Changing an antibody's interface with a GFA family protein

The antibody Fv in this exercise covers a patch of strands and loops on a GFA family protein from Cyanophyceae. The surface mixes exposed backbone and small residues with leucine, tyrosine and charged side chains. All structures and effects on binding described here are computed, and none has been tested experimentally.

Target sequence: MKKTYRGSCHCGAVRYEVDLDLSQGTLKCNCSICTKTRAWLTTVQEDAFRLLSGYADLTEYQFNTKTIHHLFCKHCGVRSFGWGEDSESGRFYAIHISCLDDVLLDDLINAPIGYVDGRQDNWKISPIAIQHL

Starting Fv: VH: QITLKESGPTLVKPTQTLTLTCTFSGFSLSDKFVYVSWIRQPPGKALEWLALIRYDDRKVNNPSLKSRLTVTKDTSKNQVVLTMTNMDPVDTATYYCARNGDPGYFAYWGQGTLVTVSS VL: DIQMTQSPSSLSTSVGDRVTITCRASQGIHYVLAWYQQKPGKAPKLLIYEASKLQSGVASRFSGSGSGTDFTFTISSLQPEDVATYFCQQNAAYPFTFGQGTKLEIK

Structure prediction before any mutation:
Amino acid sequence: MKKTYRGSCHCGAVRYEVDLDLSQGTLKCNCSICTKTRAWLTTVQEDAFRLLSGYADLTEYQFNTKTIHHLFCKHCGVRSFGWGEDSESGRFYAIHISCLDDVLLDDLINAPIGYVDGRQDNWKISPIAIQHL
Amino acid sequence: QITLKESGPTLVKPTQTLTLTCTFSGFSLSDKFVYVSWIRQPPGKALEWLALIRYDDRKVNNPSLKSRLTVTKDTSKNQVVLTMTNMDPVDTATYYCARNGDPGYFAYWGQGTLVTVSS
Amino acid sequence: DIQMTQSPSSLSTSVGDRVTITCRASQGIHYVLAWYQQKPGKAPKLLIYEASKLQSGVASRFSGSGSGTDFTFTISSLQPEDVATYFCQQNAAYPFTFGQGTKLEIK
């Protein structure tokens, strides 16, 4: 069931609201930045995301094709959300699940996790090893 | 009802230090995610954001004013204080204090106080 | 610092007319932009936040659009009480910066 969640970085400088249904799936991937940050995320369309405060407290990192805006709090270093654009669906937001503040533990535990192999640029095939993700 | 009001001298001489007080009601600066900013407007010109102080004591100053600015708070008195050193006639402006809303745009403003810097 | 450039600097038009004001940021600010109304001798009043969202208690004739660097503020049908100066403000980077304003008058 779709719910409105509040998300934030660790220090509270960056805050947002997001409408999402955790039962519809989440994602872990082995690409280089996701490996280094141990990313656990889901994506939402533009109309489901509302930044409440702290855009000025973010620093941006882009690499590779530069289609994804990786955003880190300048103060605490936490990557609580990012955004990108897709040619078919337009703007989307990547929501880092561990940064949702008011999620019920059972909803986290029961959220389906899809594993994708981003190292080989193959988003449809699970990676060979997932124990470390 | 959230209100803010600026107080302090309306006339200062060049080189003097300006001290302005923002007194507010309807919230506490210890309330989570609240911050208060100082913003000025020279006559006929654009607004200029000066500084903010947050509920968690973090401060951000406009770098164009270097270290001339100090912002402090007194939570027990519901006050935020701006101190600005080495005043110059170009600093003549209406000074406002303003509080963030939720989302964090400036939703609440004081009435402003005109400070004239003149010999 | 992010420079905010407004156009036009002043505008004179008739009650009932559609008013359009633009604001351009010197670099991308996503949608982290607000529009304010300021009447002479008064503090600014927040009208639009997040580029397009109407602040509570603000009339629906006011609207905003845009993202990135180019933003538009619209009054769909000008009313006499809308005579004021209007300006944008980016909230995407410190220092926060404001446009120089558009003075709106009625013929």

Numbering is sequential along each chain, and antibody residues are marked VH or VL. Initially, VH faces target C11 to R15 and L52, while VL covers target Y55 to D57 and reaches R91. Each design modifies the current lead, beginning with this Fv.

The first design combines VL Y31L, A93F and Y94L, and predicted affinity falls sharply. Originally, VL Y94 rests against target A56 and hydrogen-bonds to D57, while the other two residues only graze the surface. Leucine cannot make that bond, but the variant has no reliable modeled pose, so the cause is uncertain.

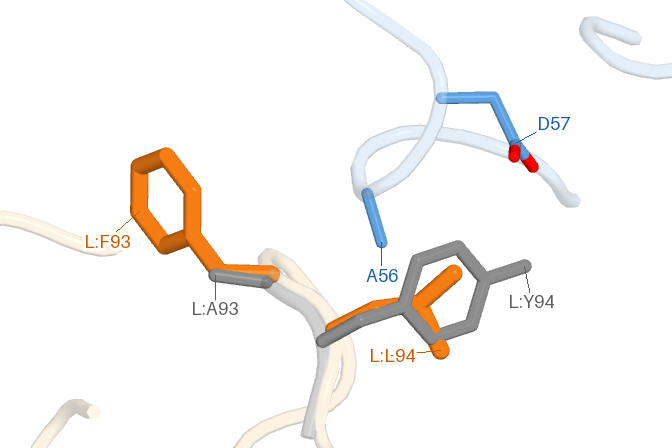
VL Y94L and A93F are overlaid on the earlier pose near target A56 and D57, with old side chains gray, new ones orange and target residues blue. Each close-up shows one of several predicted models, with close polar atoms joined by dashes; the discussion ignores those that don't recur across predictions.

Pairing VH V60F with VL H30N reduces predicted binding. VH V60 has no stable contact, whereas VL H30 lies against target Y55, W83, R91 and Y93, hydrogen-bonding to the latter two. Asparagine may fit there less well, although this complex cannot be modeled with confidence either.

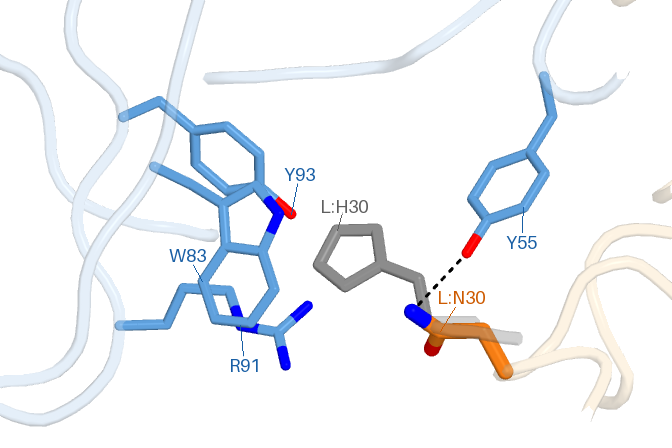
VL H30N is shown with target Y55, W83, R91 and Y93.

With VH P103R as its partner, VL H30N again gives a design predicted to bind more weakly. Arginine puts a charge where proline meets the hydrophobic target L52, but the new pose is uncertain. The shared asparagine is a suspect, though neither design isolates it.

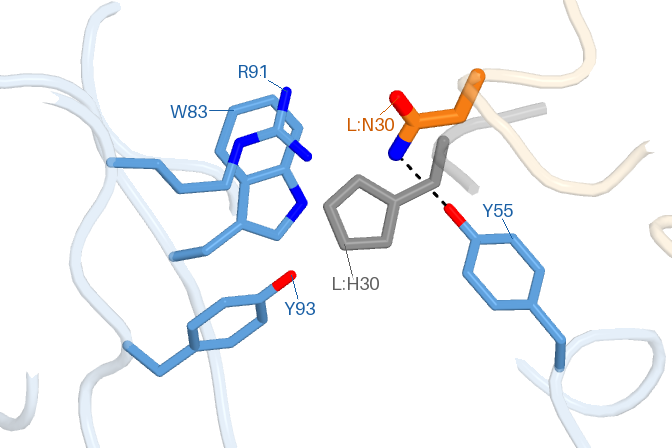
Target Y55, W83, R91 and Y93 appear around VL H30N.

VH R58I alone leaves predicted binding essentially unchanged. Arginine touches target C11 and hydrogen-bonds to its backbone, whereas isoleucine leans on target H75, perhaps an even trade. The starting Fv remains the current lead.

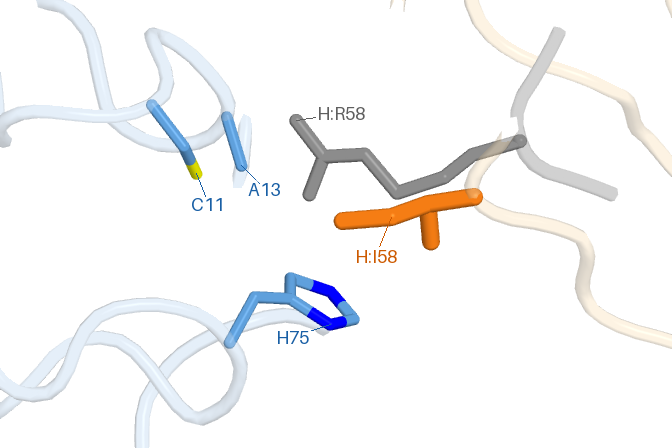
VH R58I is shown with target C11, A13 and H75.

VL A93L is predicted to be tolerated, without a gain, and is not kept. Both side chains merely brush target A56, so the extra bulk apparently finds little to cover.

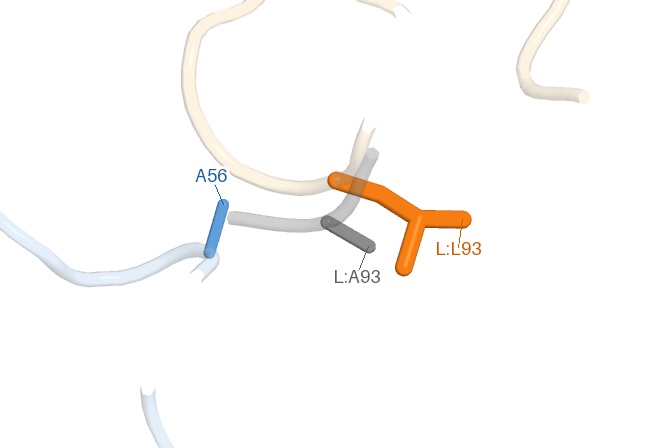
VL A93L is drawn beside target A56.

Predicted affinity also holds steady with VL H30L, which is set aside. Leucine keeps contact with target Y55 but gives up W83, R91 and Y93. Histidine's hydrogen bonds therefore seem dispensable, possibly because they only repay the cost of displacing water.

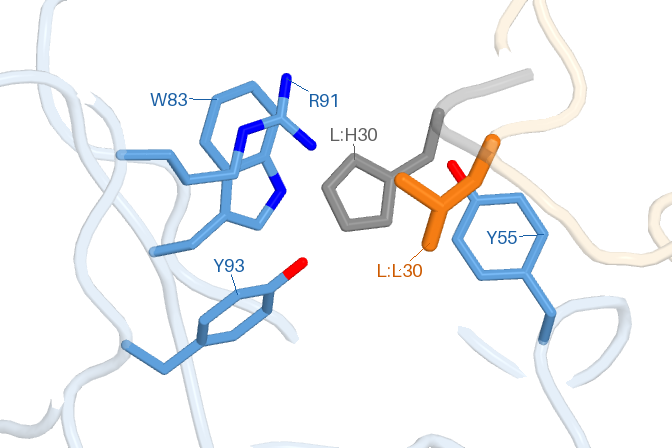
VL H30L appears with target Y55, W83, R91 and Y93.

Together, VH F33H, VH P103Y and VL H30E raise predicted affinity, and this design becomes the current lead. VL E30 stays against target Y55 and forms a salt bridge with R91, a plausible source of the gain. VH H33 retains contact with target R15 but loses G12, and VH Y103 takes proline's place against target L52. Meanwhile, VH D102 exchanges its salt bridge to target R15 for a backbone hydrogen bond, and VH G104 loses its backbone bond to target L52. No single change can be credited.

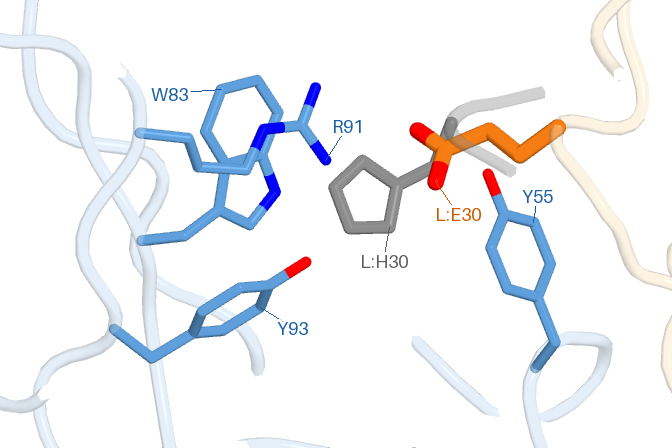
VL H30E is shown among target Y55, W83, R91 and Y93.

Reverting two positions through VH H33F and VL E30H is predicted to diminish binding. Phenylalanine still meets target R15, and histidine recovers its broader footprint, but the salt bridge to target R91 disappears. Since VH Y103 is present in both designs, VH H33, VL E30 or both appear to contribute, and both stay.

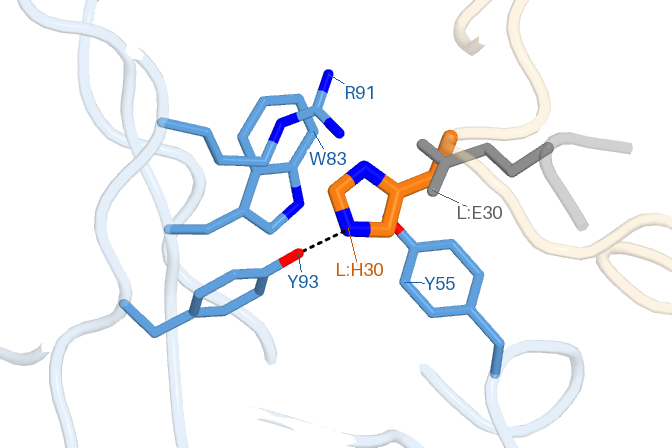
VL E30H is drawn with target Y55, W83, R91 and Y93.

A design carrying VH D56N and G104D is predicted to bind more tightly and takes over as the current lead. In CDR-H3, glycine only skims target L52 and S53. Aspartate settles against S53 and hydrogen-bonds to the backbone of target G54, while the main-chain bond to L52 returns. A short polar side chain seems well suited to this exposed backbone. VH N56 makes only marginal contact with target C11, where its predecessor had no lasting contact, but nearby VH Y55 and R58 gain interactions, so either change could matter.

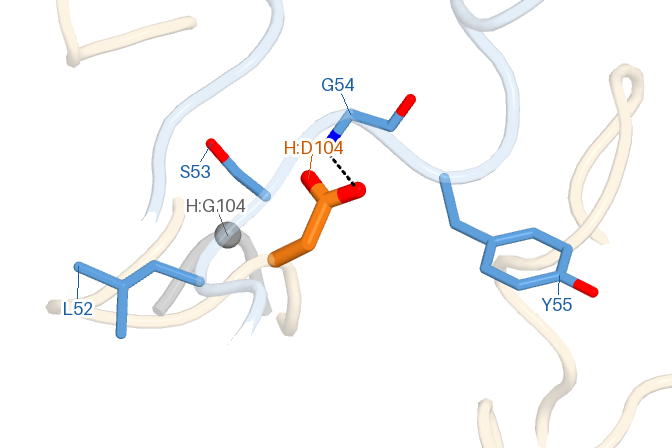
VH G104D is shown along target L52, S53, G54 and Y55.

VH D104F is predicted to be severely damaging. Phenylalanine spreads over target L51, L52, S53 and Y55, yet the hydrogen bonds to L52 and G54 vanish, and VH H33 and D102 lose interactions with target R15. The ring may wedge the loop out of position, showing how a residue can touch more surface while fitting worse.

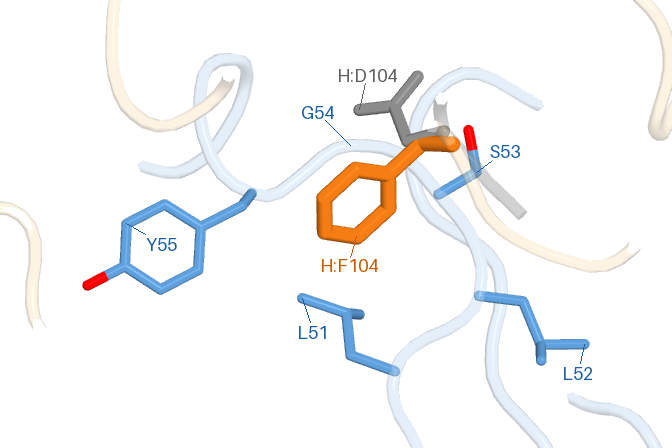
VH D104F appears with target L51, L52, S53, G54 and Y55.

Predicted binding is reduced by the combination of VH R54K, Y55A and N100D. Lysine trades arginine's contact with target A13 for a salt bridge to D57, and VH position 100 remains at the fringe of target R15. Alanine, however, loses both the tyrosine's contact with target C11 and its hydrogen bond to that backbone. This loss may outweigh the new charge pair, although the changes are not separated.

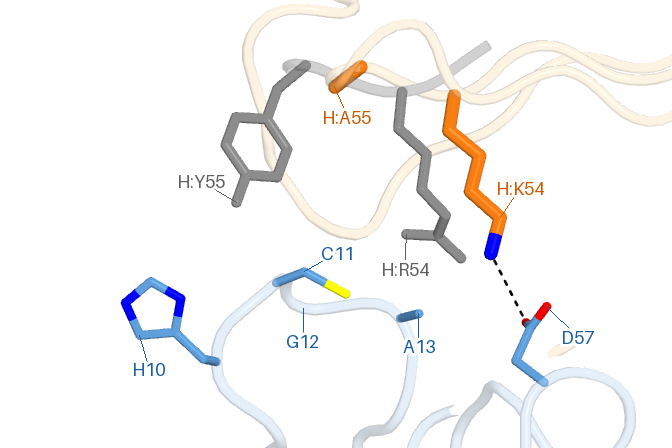
VH R54K and Y55A are shown with target H10, C11, G12, A13 and D57.

With VH K32P, R58G and D104S, predicted affinity stays about level, and the current lead stands. Proline loosens contact with target G12, and glycine gives up H75. Serine preserves the main-chain bond to target L52 and the contact with S53, though not the bond to G54. New interactions from VH H33 to target R15 and from VH R54 to target D57 may compensate.

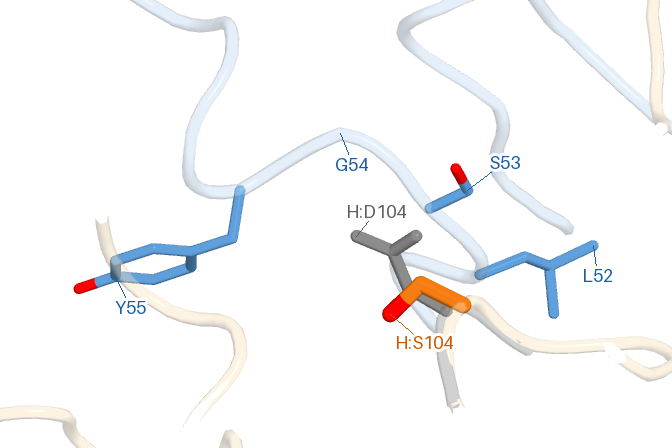
VH D104S is drawn beside target L52, S53, G54 and Y55.

VH R58I, now made in the current lead, is predicted to boost binding and is carried forward. Here arginine touches and hydrogen-bonds to target H75, while isoleucine nestles against both C11 and H75. Elsewhere, VH Y103 gains contact with target R15, and VL Y31 bonds to the backbone of target L51. These gains come despite looser packing of VH Y55 and loss of the VH D104 bond to target L52. The same change was neutral in the starting Fv, so its value appears to depend on the intervening changes.

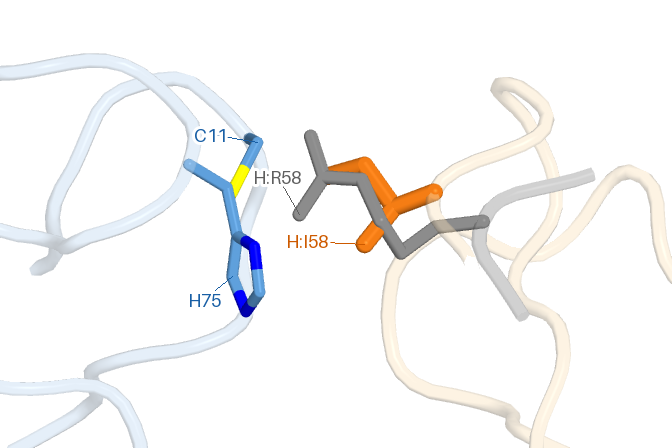
VH R58I appears with target C11 and H75.

On its own, VL Y94L makes predicted affinity fall steeply. Leucine scarcely reaches target A56 and D57, and the hydrogen bond to D57 is gone. VH D104 now lies near that same negative charge, and the newly gained VH Y103 and VL Y31 contacts disappear. The tyrosine may thus help position the whole Fv, and its loss could also account for the first design's result.

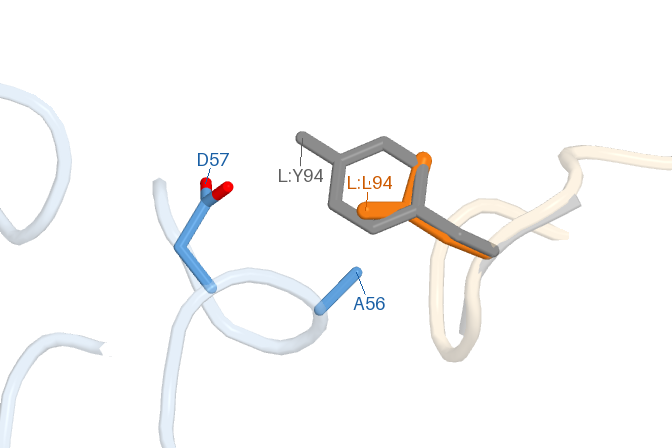
VL Y94L is shown with target A56 and D57.

The best design overall carries VH F33H, D56N, R58I, P103Y and G104D with VL H30E, and is predicted to bind far more tightly than the starting Fv.

Final Fv: VH: QITLKESGPTLVKPTQTLTLTCTFSGFSLSDKHVYVSWIRQPPGKALEWLALIRYNDIKVNNPSLKSRLTVTKDTSKNQVVLTMTNMDPVDTATYYCARNGDYDYFAYWGQGTLVTVSS VL: DIQMTQSPSSLSTSVGDRVTITCRASQGIEYVLAWYQQKPGKAPKLLIYEASKLQSGVASRFSGSGSGTDFTFTISSLQPEDVATYFCQQNAAYPFTFGQGTKLEIK

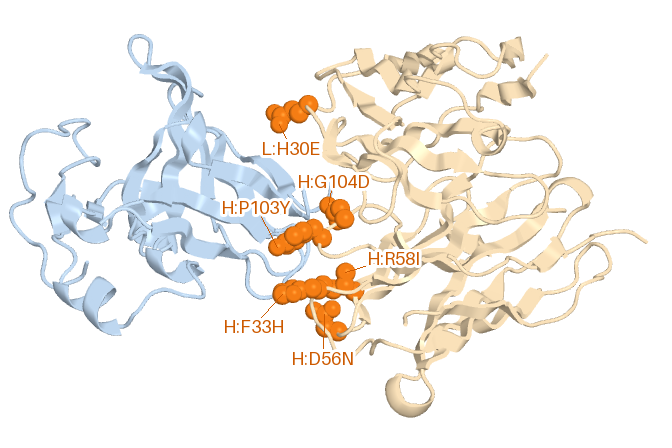
The whole final complex shows the target in pale blue, the binder in pale orange and side chains that differ from the start as orange spheres.

Against this target, the predictions most clearly favor tyrosine at VL 94, covering target A56 and bonding to D57, and a small or short polar residue at VH 104, beside target L52 to G54. Once the other changes are present, they also favor hydrophobic isoleucine at VH 58, against target C11 and H75.

Support from combined changes is less direct. It points to glutamate at VL 30 opposite target R91, histidine at VH 33 against target R15, and tyrosine at VH 55 bonding to the target C11 backbone. Tyrosine at VH 103 fits against target R15 and L52, although its own contribution is unresolved. The predictions argue against leucine at VL 94 and a bulky ring at VH 104 and, more tentatively, against asparagine at VL 30 or alanine at VH 55.